Fitting a Minibinder to a Cyanobacterial Nuclease

This site on a nuclease from Cyanophyceae mixes glutamates and arginines with aromatic rings and exposed loop backbone. A binder must accommodate both signs of charge and compensate polar groups for the water it displaces.

The target sequence is MTDTALIAQLKQSIDGLWLPSETEAPWTVPTWELTTGETDELLRVLRRAADTPITEISLPALMAQIERRCRGYGEEGKAIAERHHALFDWLESVGDRWRVFRVGEVTVDVVVVGETAAGYVALQTQSVET

The helical minibinder starts as NEEKEEERKEKKIKAAKIMKKLEKLSTKDLDDEKVQEELHKLIMRYVRYTDDDDAINDPKFQRFMEYHLEYRKRKREEKRKKRKKKKKKKKQ

Structure prediction before any mutation:
Amino acid sequence: MTDTALIAQLKQSIDGLWLPSETEAPWTVPTWELTTGETDELLRVLRRAADTPITEISLPALMAQIERRCRGYGEEGKAIAERHHALFDWLESVGDRWRVFRVGEVTVDVVVVGETAAGYVALQTQSVET
Amino acid sequence: NEEKEEERKEKKIKAAKIMKKLEKLSTKDLDDEKVQEELHKLIMRYVRYTDDDDAINDPKFQRFMEYHLEYRKRKREEKRKKRKKKKKKKKQ
């Protein structure tokens, strides 16, 4: 899969998809690129202070969080959870070493990063947790 | 352990406070977009602070969820009508 084809597929997979939180922030493919994948690089590309808290979770842990937030939202919630499950399964099929970073507090940038044939690939959204 | 037990107590207190806020919010105009935005926020906050299914299945919480779901359904119907109207106007 070429670099442009993989990114195009990713953009299609996340089209109209949002992260359940106190806001409904869309998933996006960022304009920045990672070269090292280290947390100091992540803080720089996100334009966050060097002392900004970062928490790492697993991709399954993120999926479990999404499922919990969708409980009770009927068919809409089920559809959102299913789309995330399909997205994360697809990520596992095209890449390796997927990591999830939660950057900041209250207004949390959520960044999913992995290694693919196209290099490092990232997607991001935001979770508002007051 | 004591740390985990203290965390659970803190979350229960926060969940109870959120339930009180939901009760107050539900007396306002539920057709108001800002009221529904706040309802969404409080629902998500409650879910974050509850660890068990009994809290999610609480009939009071479920009633607030139903109010919000009815609103979301109306908003989806309004979007469909706008797209249908726009499509008809374009064909003329």
């Amino acid at each position: 899969m070429t670099d442009t084809a993989l990114i195009a597929q990713l953009k299609q997979s996340i089209d109209g998809l949002w992260l359940p939180s106190e806001t409904e922030a869309p998933w996006t493919v960022p304009t920045w690129e990672l070269t090292t994948g280290e947390t100091d690089e992540l803080l720089r590309v996100l334009r966050r202070a060097a002392d900004t808290p970062i928490t790492e979770i697993s991709l399954p842990a993120l999926m479990a969080q999404i499922e919990r937030r969708c409980r009770g939202y009927g068919e809409e919630g089920k559809a959102i959870a299913e789309r995330h499950h399909a997205l994360f399964d697809w990520l596992e099929s095209v890449g390796d070493r997927w990591r999830v970073f939660r950057v900041g507090e209250v207004t949390v940038d959520v960044v999913v990063v992995g290694e693919t044939a196209a290099g490092y690939v990232a997607l991001q959204t935001q979770s508002v947790e007051t | 352990n004591e740390e985990k037990e203290e965390e659970r107590k803190e979350k229960k207190i926060k969940a109870a406070k959120i339930m009180k806020k939901l009760e107050k919010l539900s007396t306002k105009d539920l057709d108001d977009e800002k009221v529904q935005e706040e309802l969404h926020k409080l629902i998500m906050r409650y879910v974050r602070y509850t660890d068990d299914d009994d809290a999610i299945n609480d009939p009071k919480f479920q009633r607030f969820m139903e109010y919000h779901l009815e609103y979301r359904k109306r908003k989806r119907e309004e979007k469909r009508k706008k797209r249908k109207k726009k499509k008809k106007k374009k064909k003329q």

Every complex here is a computed model, and every outcome a prediction rather than a measurement. Each mutant is compared with the parent, the best design so far.

The first mutant changes binder arginine 48 to asparagine in helix 2. The arginine forms a salt bridge with target Glu22, touches Glu129 and hydrogen-bonds to the Thr130 backbone. In silico, the mutant roughly matches the parent and is set aside. Asn48 has no steady partner, suggesting that the arginine's contacts bring little net benefit.

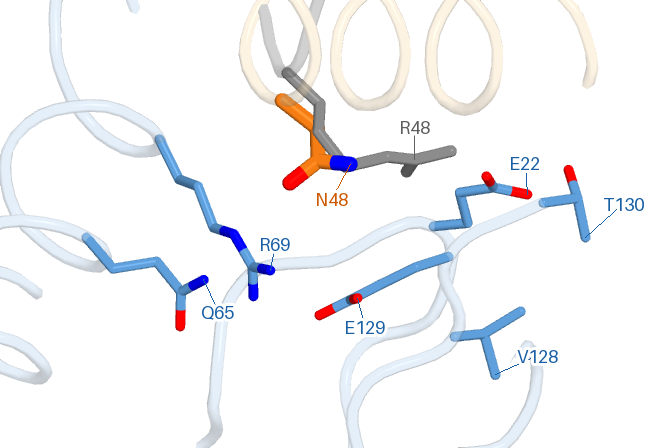
Arginine 48 (gray) to asparagine (orange), with target residues including Glu22, Glu129 and Thr130 in blue. Throughout, dashed lines are the polar contacts of just the one model drawn; only those that persist from model to model count as bonds in the text.

The next mutant changes valine 47 to isoleucine and lysine 91 to asparagine. Val47, in helix 2, rests against target Arg68 and hydrogen-bonds to it through the binder's backbone; Lys91 has no lasting contact. The pair outperforms the parent in silico and is kept. Ile47 also reaches target Arg69 while Asn91 stays free, so added packing is the likelier cause.

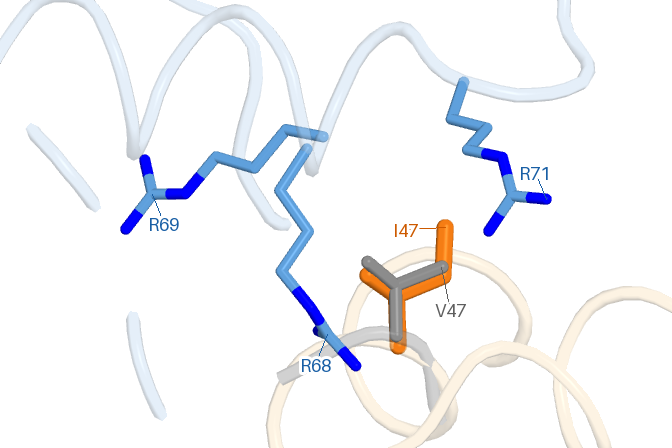
Valine 47 to isoleucine, beside target Arg68, Arg69 and Arg71.

Methionine 44 to serine, isoleucine 56 to glutamine and leucine 69 to threonine come together. Met44, in helix 2, nestles among target Pro20, Ser21, Glu22, Arg69 and Tyr73; binder Ile56 touches target Arg68, and Leu69 target Tyr73. This mutant underperforms badly in silico and is discarded. Ser44 hydrogen-bonds to the target backbone, but packing dwindles at all three positions. Lost nonpolar surface probably matters, though no single change can be blamed.

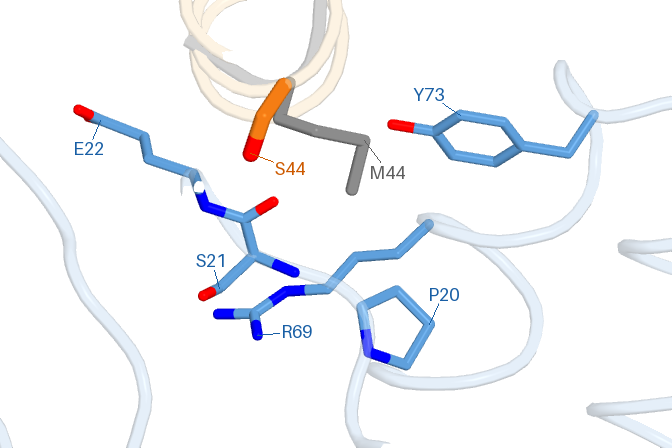
Methionine 44 to serine, among target Pro20, Ser21, Glu22, Arg69 and Tyr73.

In helix 4, arginine 72 to lysine alters a residue that pairs with target Glu24 and Glu76. The mutant underperforms in silico, so arginine stays. Lys72 pairs only with Glu24, perhaps because an amine cannot span the carboxylates as a broad guanidinium group can.

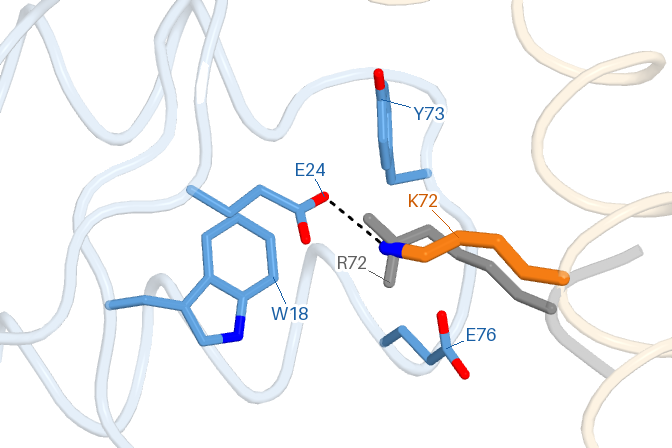
Arginine 72 to lysine, near target Glu24, Tyr73 and Glu76.

Another mutant combines asparagine 57 to lysine, methionine 65 to valine and lysine 79 to phenylalanine. Of these, only Met65, in helix 4, steadily touches the target, at Gly72 and Tyr73. The computed result is about even, and the parent stands. Val65 retains Tyr73 alone, and the other new residues find no partner.

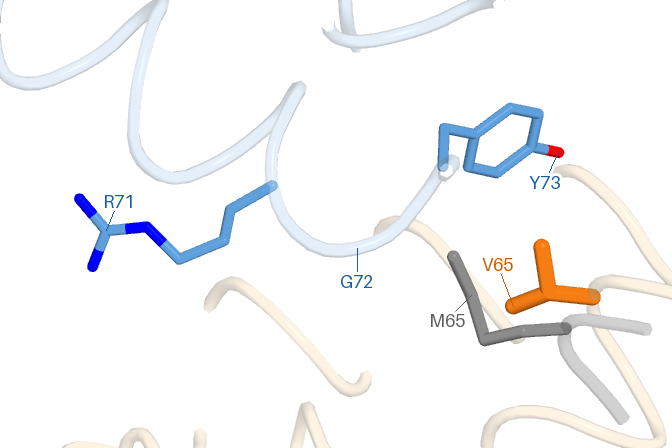
Methionine 65 to valine, beside target Arg71, Gly72 and Tyr73.

Lysine 41 to isoleucine changes a helix 2 residue that lies against target Glu22 without forming a salt bridge. Outperforming the parent in silico, this mutant replaces it. Ile41 touches the same glutamate, and binder Ile56 now meets target Arg71. Position 41 may need hydrocarbon surface more than charge.

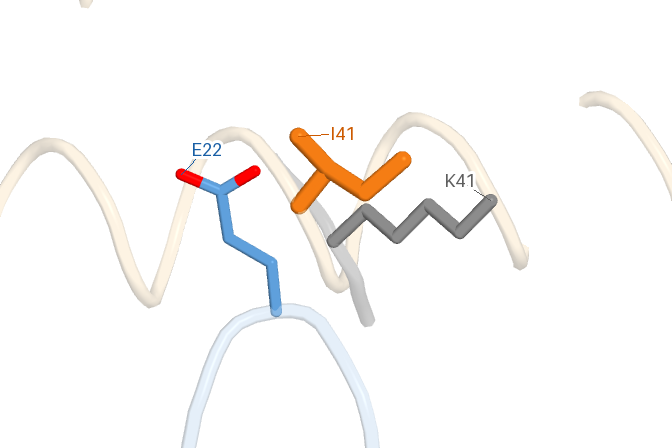
Lysine 41 to isoleucine, beside target Glu22.

Threonine 50 to serine falls in the loop after helix 2, where both backbone and side chain hydrogen-bond to target Arg68. The mutant underperforms in silico and is dropped. Only the backbone bond survives, so threonine's methyl group may help orient its hydroxyl.

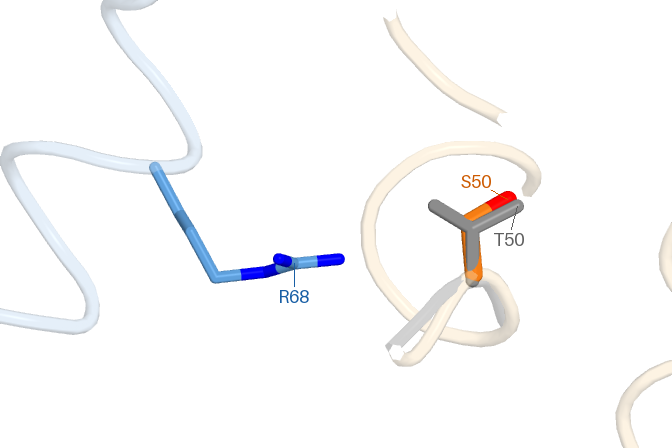
Threonine 50 to serine, beside target Arg68.

Isoleucine 56 to tryptophan enlarges a helix 3 residue resting on target Arg71. Modelled performance is similar, and isoleucine remains. The ring also reaches target Gly72, while binder Asp52 gains salt bridges to target Arg68 and Arg71, and binder Asp53 loses its bridge to Arg71. These shifts may offset one another.

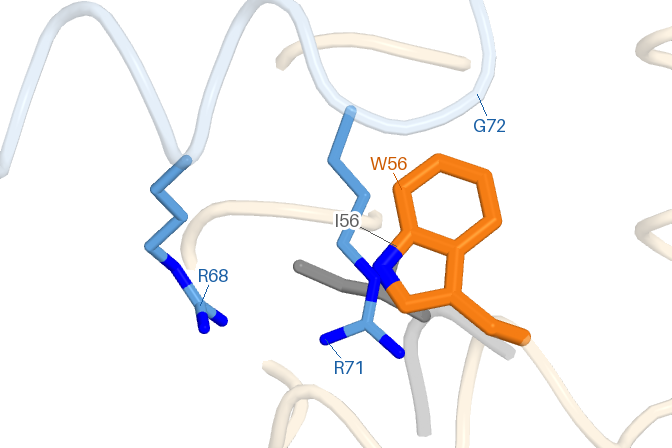
Isoleucine 56 to tryptophan, near target Arg68, Arg71 and Gly72.

Lysine 75 to histidine affects a helix 4 position with no stable target contact. The mutant ties with the parent in silico and is not kept. Histidine finds no partner either, which probably explains the tie.

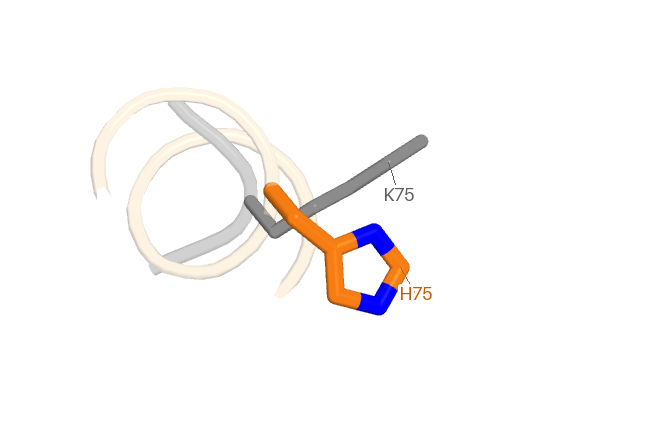
Lysine 75 to histidine, with no target residue near enough to show.

Arginine 48 to leucine again replaces the side chain that meets target Glu22, Glu129 and Thr130. In silico it underperforms, leaving the parent in place. Leu48 trades those partners for packing against target Arg69. Since asparagine gives them up without penalty, the likely trouble is a nonpolar group in polar surroundings.

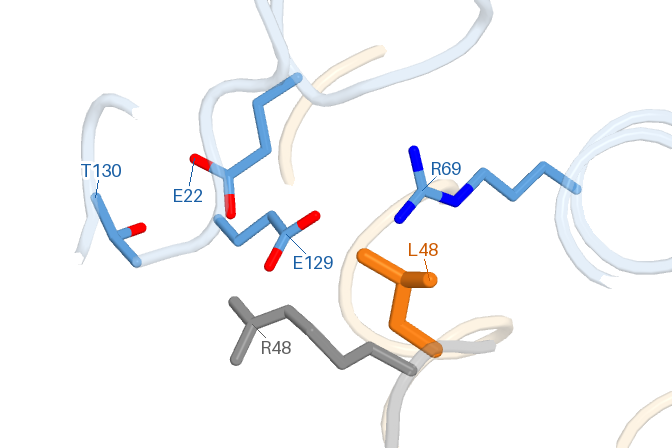
Arginine 48 to leucine, near target Glu22, Arg69, Glu129 and Thr130.

Isoleucine 47 to valine shortens the residue lying against target Arg68 and Arg69, with binder Asn91 retained. The reversion underperforms in silico, so Ile47 stays, its benefit now isolated. Valine has the same partners here, so its contacts do not explain the difference; isoleucine may fit more closely or suit the helix better.

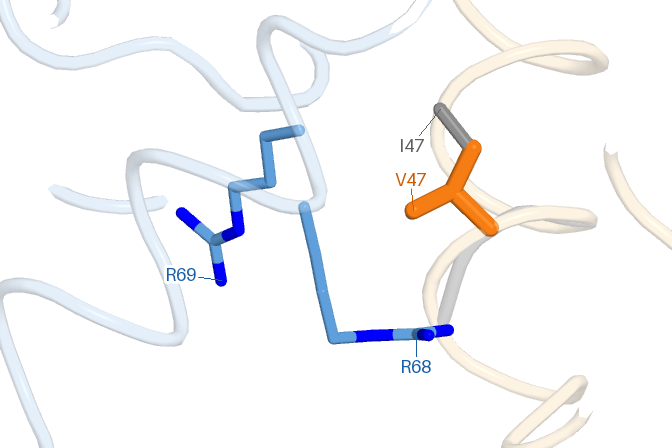
Isoleucine 47 to valine, beside target Arg68 and Arg69.

Next come asparagine 57 to glutamine in helix 3, with histidine 68 to aspartate and lysine 79 to tyrosine in helix 4. None of the old residues steadily contacts the target in this parent. The mutant outperforms it in silico, and all three changes carry forward. Binder Asp68 touches and hydrogen-bonds to target Tyr73, Tyr79 lies against target Trp18 and Pro26, and Gln57 grazes target Gly72. A carboxylate suits a tyrosine hydroxyl, and rings pack well together, so either may contribute.

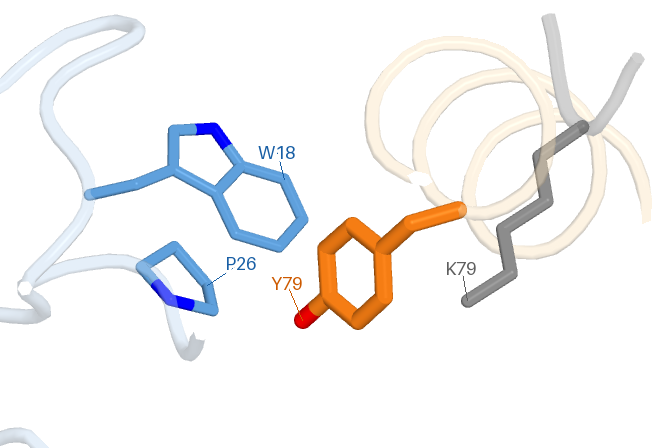
Lysine 79 to tyrosine, near target Trp18 and Pro26, with the old binder overlaid on the new pose.

The following mutant changes arginine 45 to asparagine, tyrosine 49 to arginine and aspartate 68 to asparagine. In helix 2, Arg45 pairs with target Glu22 and hydrogen-bonds to Thr130, while Tyr49 brushes target Arg68; binder Asp68 holds target Tyr73. It underperforms by a wide margin in silico and is rejected. Asn45 and Arg49 both hydrogen-bond to the target, but the salt bridge is gone and Asn68 releases Tyr73. Losing either well-placed charge could be responsible, as could adding Arg49.

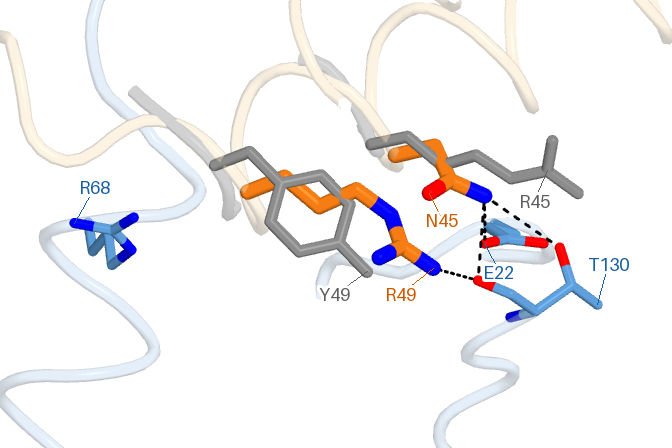
Arginine 45 to asparagine and tyrosine 49 to arginine, near target Glu22, Arg68 and Thr130.

Arginine 48 to histidine replaces a residue that now engages target Glu22 and Thr130 and, through its backbone, target Arg68. This mutant outperforms the parent in silico and succeeds it. His48 keeps only the backbone bond, so contacts do not explain the gain. A compact, mostly neutral, polar ring may suit the nearby target arginines, although asparagine's tie in an earlier parent suggests that removing charge is not enough.

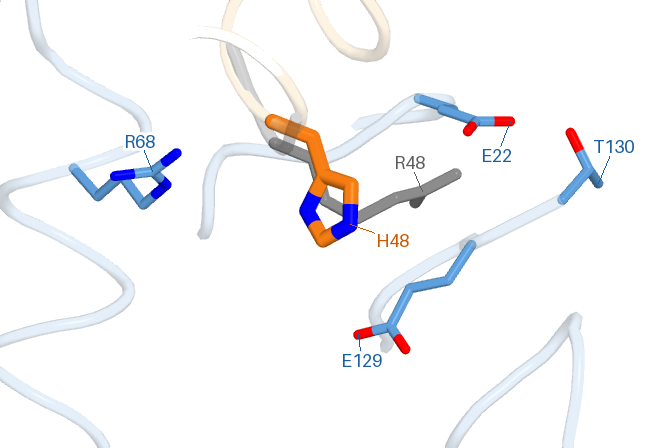
Arginine 48 to histidine, near target Glu22, Arg68, Glu129 and Thr130.

Methionine 65 to leucine changes the side chain covering target Gly72 and Tyr73. The mutant is about level in silico, and methionine stays. Leucine covers the same residues, apparently just as well.

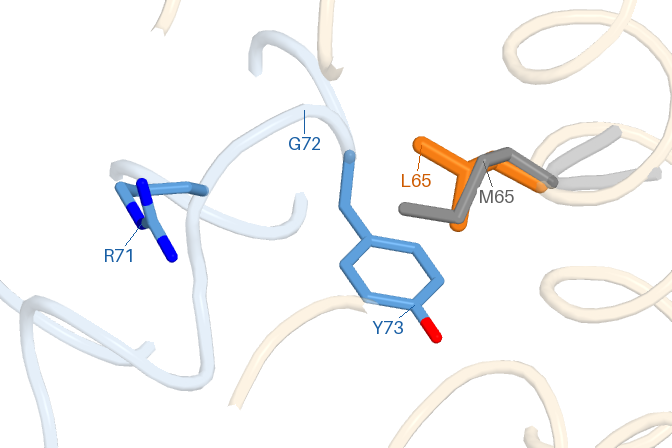
Methionine 65 to leucine, beside target Arg71, Gly72 and Tyr73.

Isoleucine 43 to arginine alters a helix 2 residue that only skims target Tyr73. Computed performance is much the same, and the parent is retained. Arg43 lies against Tyr73 and hydrogen-bonds to the target's Gly72 backbone, but binder Gln62 and Met65 lose that glycine, suggesting an even exchange.

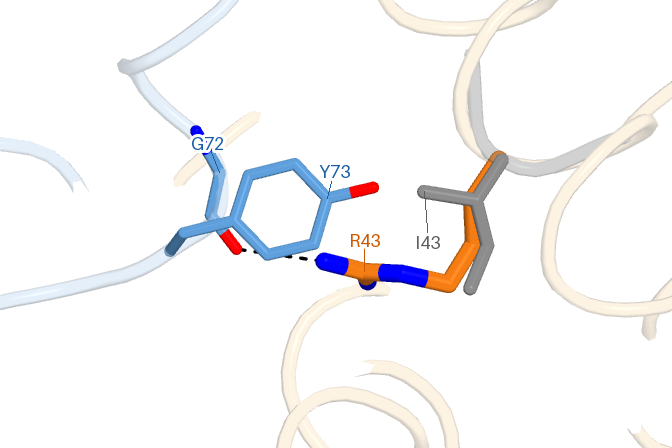
Isoleucine 43 to arginine, beside target Gly72 and Tyr73.

The best design is therefore the His48 mutant, which also carries Ile41, Ile47, Gln57, Asp68, Tyr79 and Asn91. It far outperforms the starting binder in silico, and its interface is predicted with confidence.

Its sequence is NEEKEEERKEKKIKAAKIMKKLEKLSTKDLDDEKVQEELHILIMRYIHYTDDDDAIQDPKFQRFMEYDLEYRKRKREEYRKKRKKKKKKKNQ

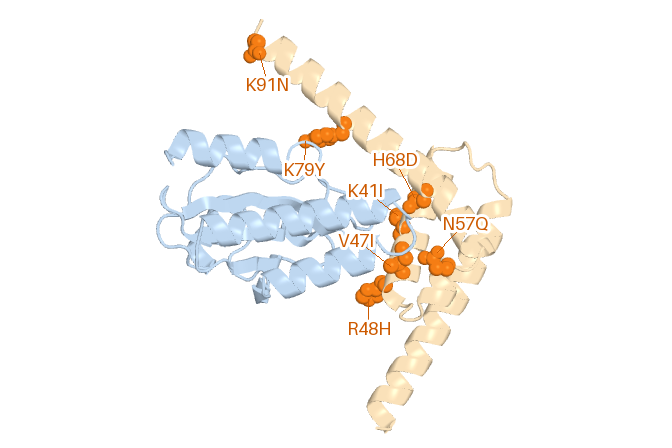
The final complex, with the target pale blue, the binder pale orange and side chains that differ from the start as orange spheres.

Against this target, the predictions favor a binder whose helix 2 carries nonpolar side chains at 41, 44 and 47, arginine at 45 facing target Glu22, and histidine at 48, followed by threonine at 50 beside target Arg68. On helix 4 they favor methionine or leucine at 65 and aspartate at 68 around target Tyr73, arginine at 72 near target Glu24, and tyrosine at 79 against target Trp18 and Pro26. Support for binder positions 44, 45, 68 and 79 comes only from combined changes. The predictions disfavor valine at 47, leucine at 48, serine at 50 and lysine at 72, and above all the combinations that make the nonpolar contacts polar or neutralize positions 45 and 68 while adding arginine at 49.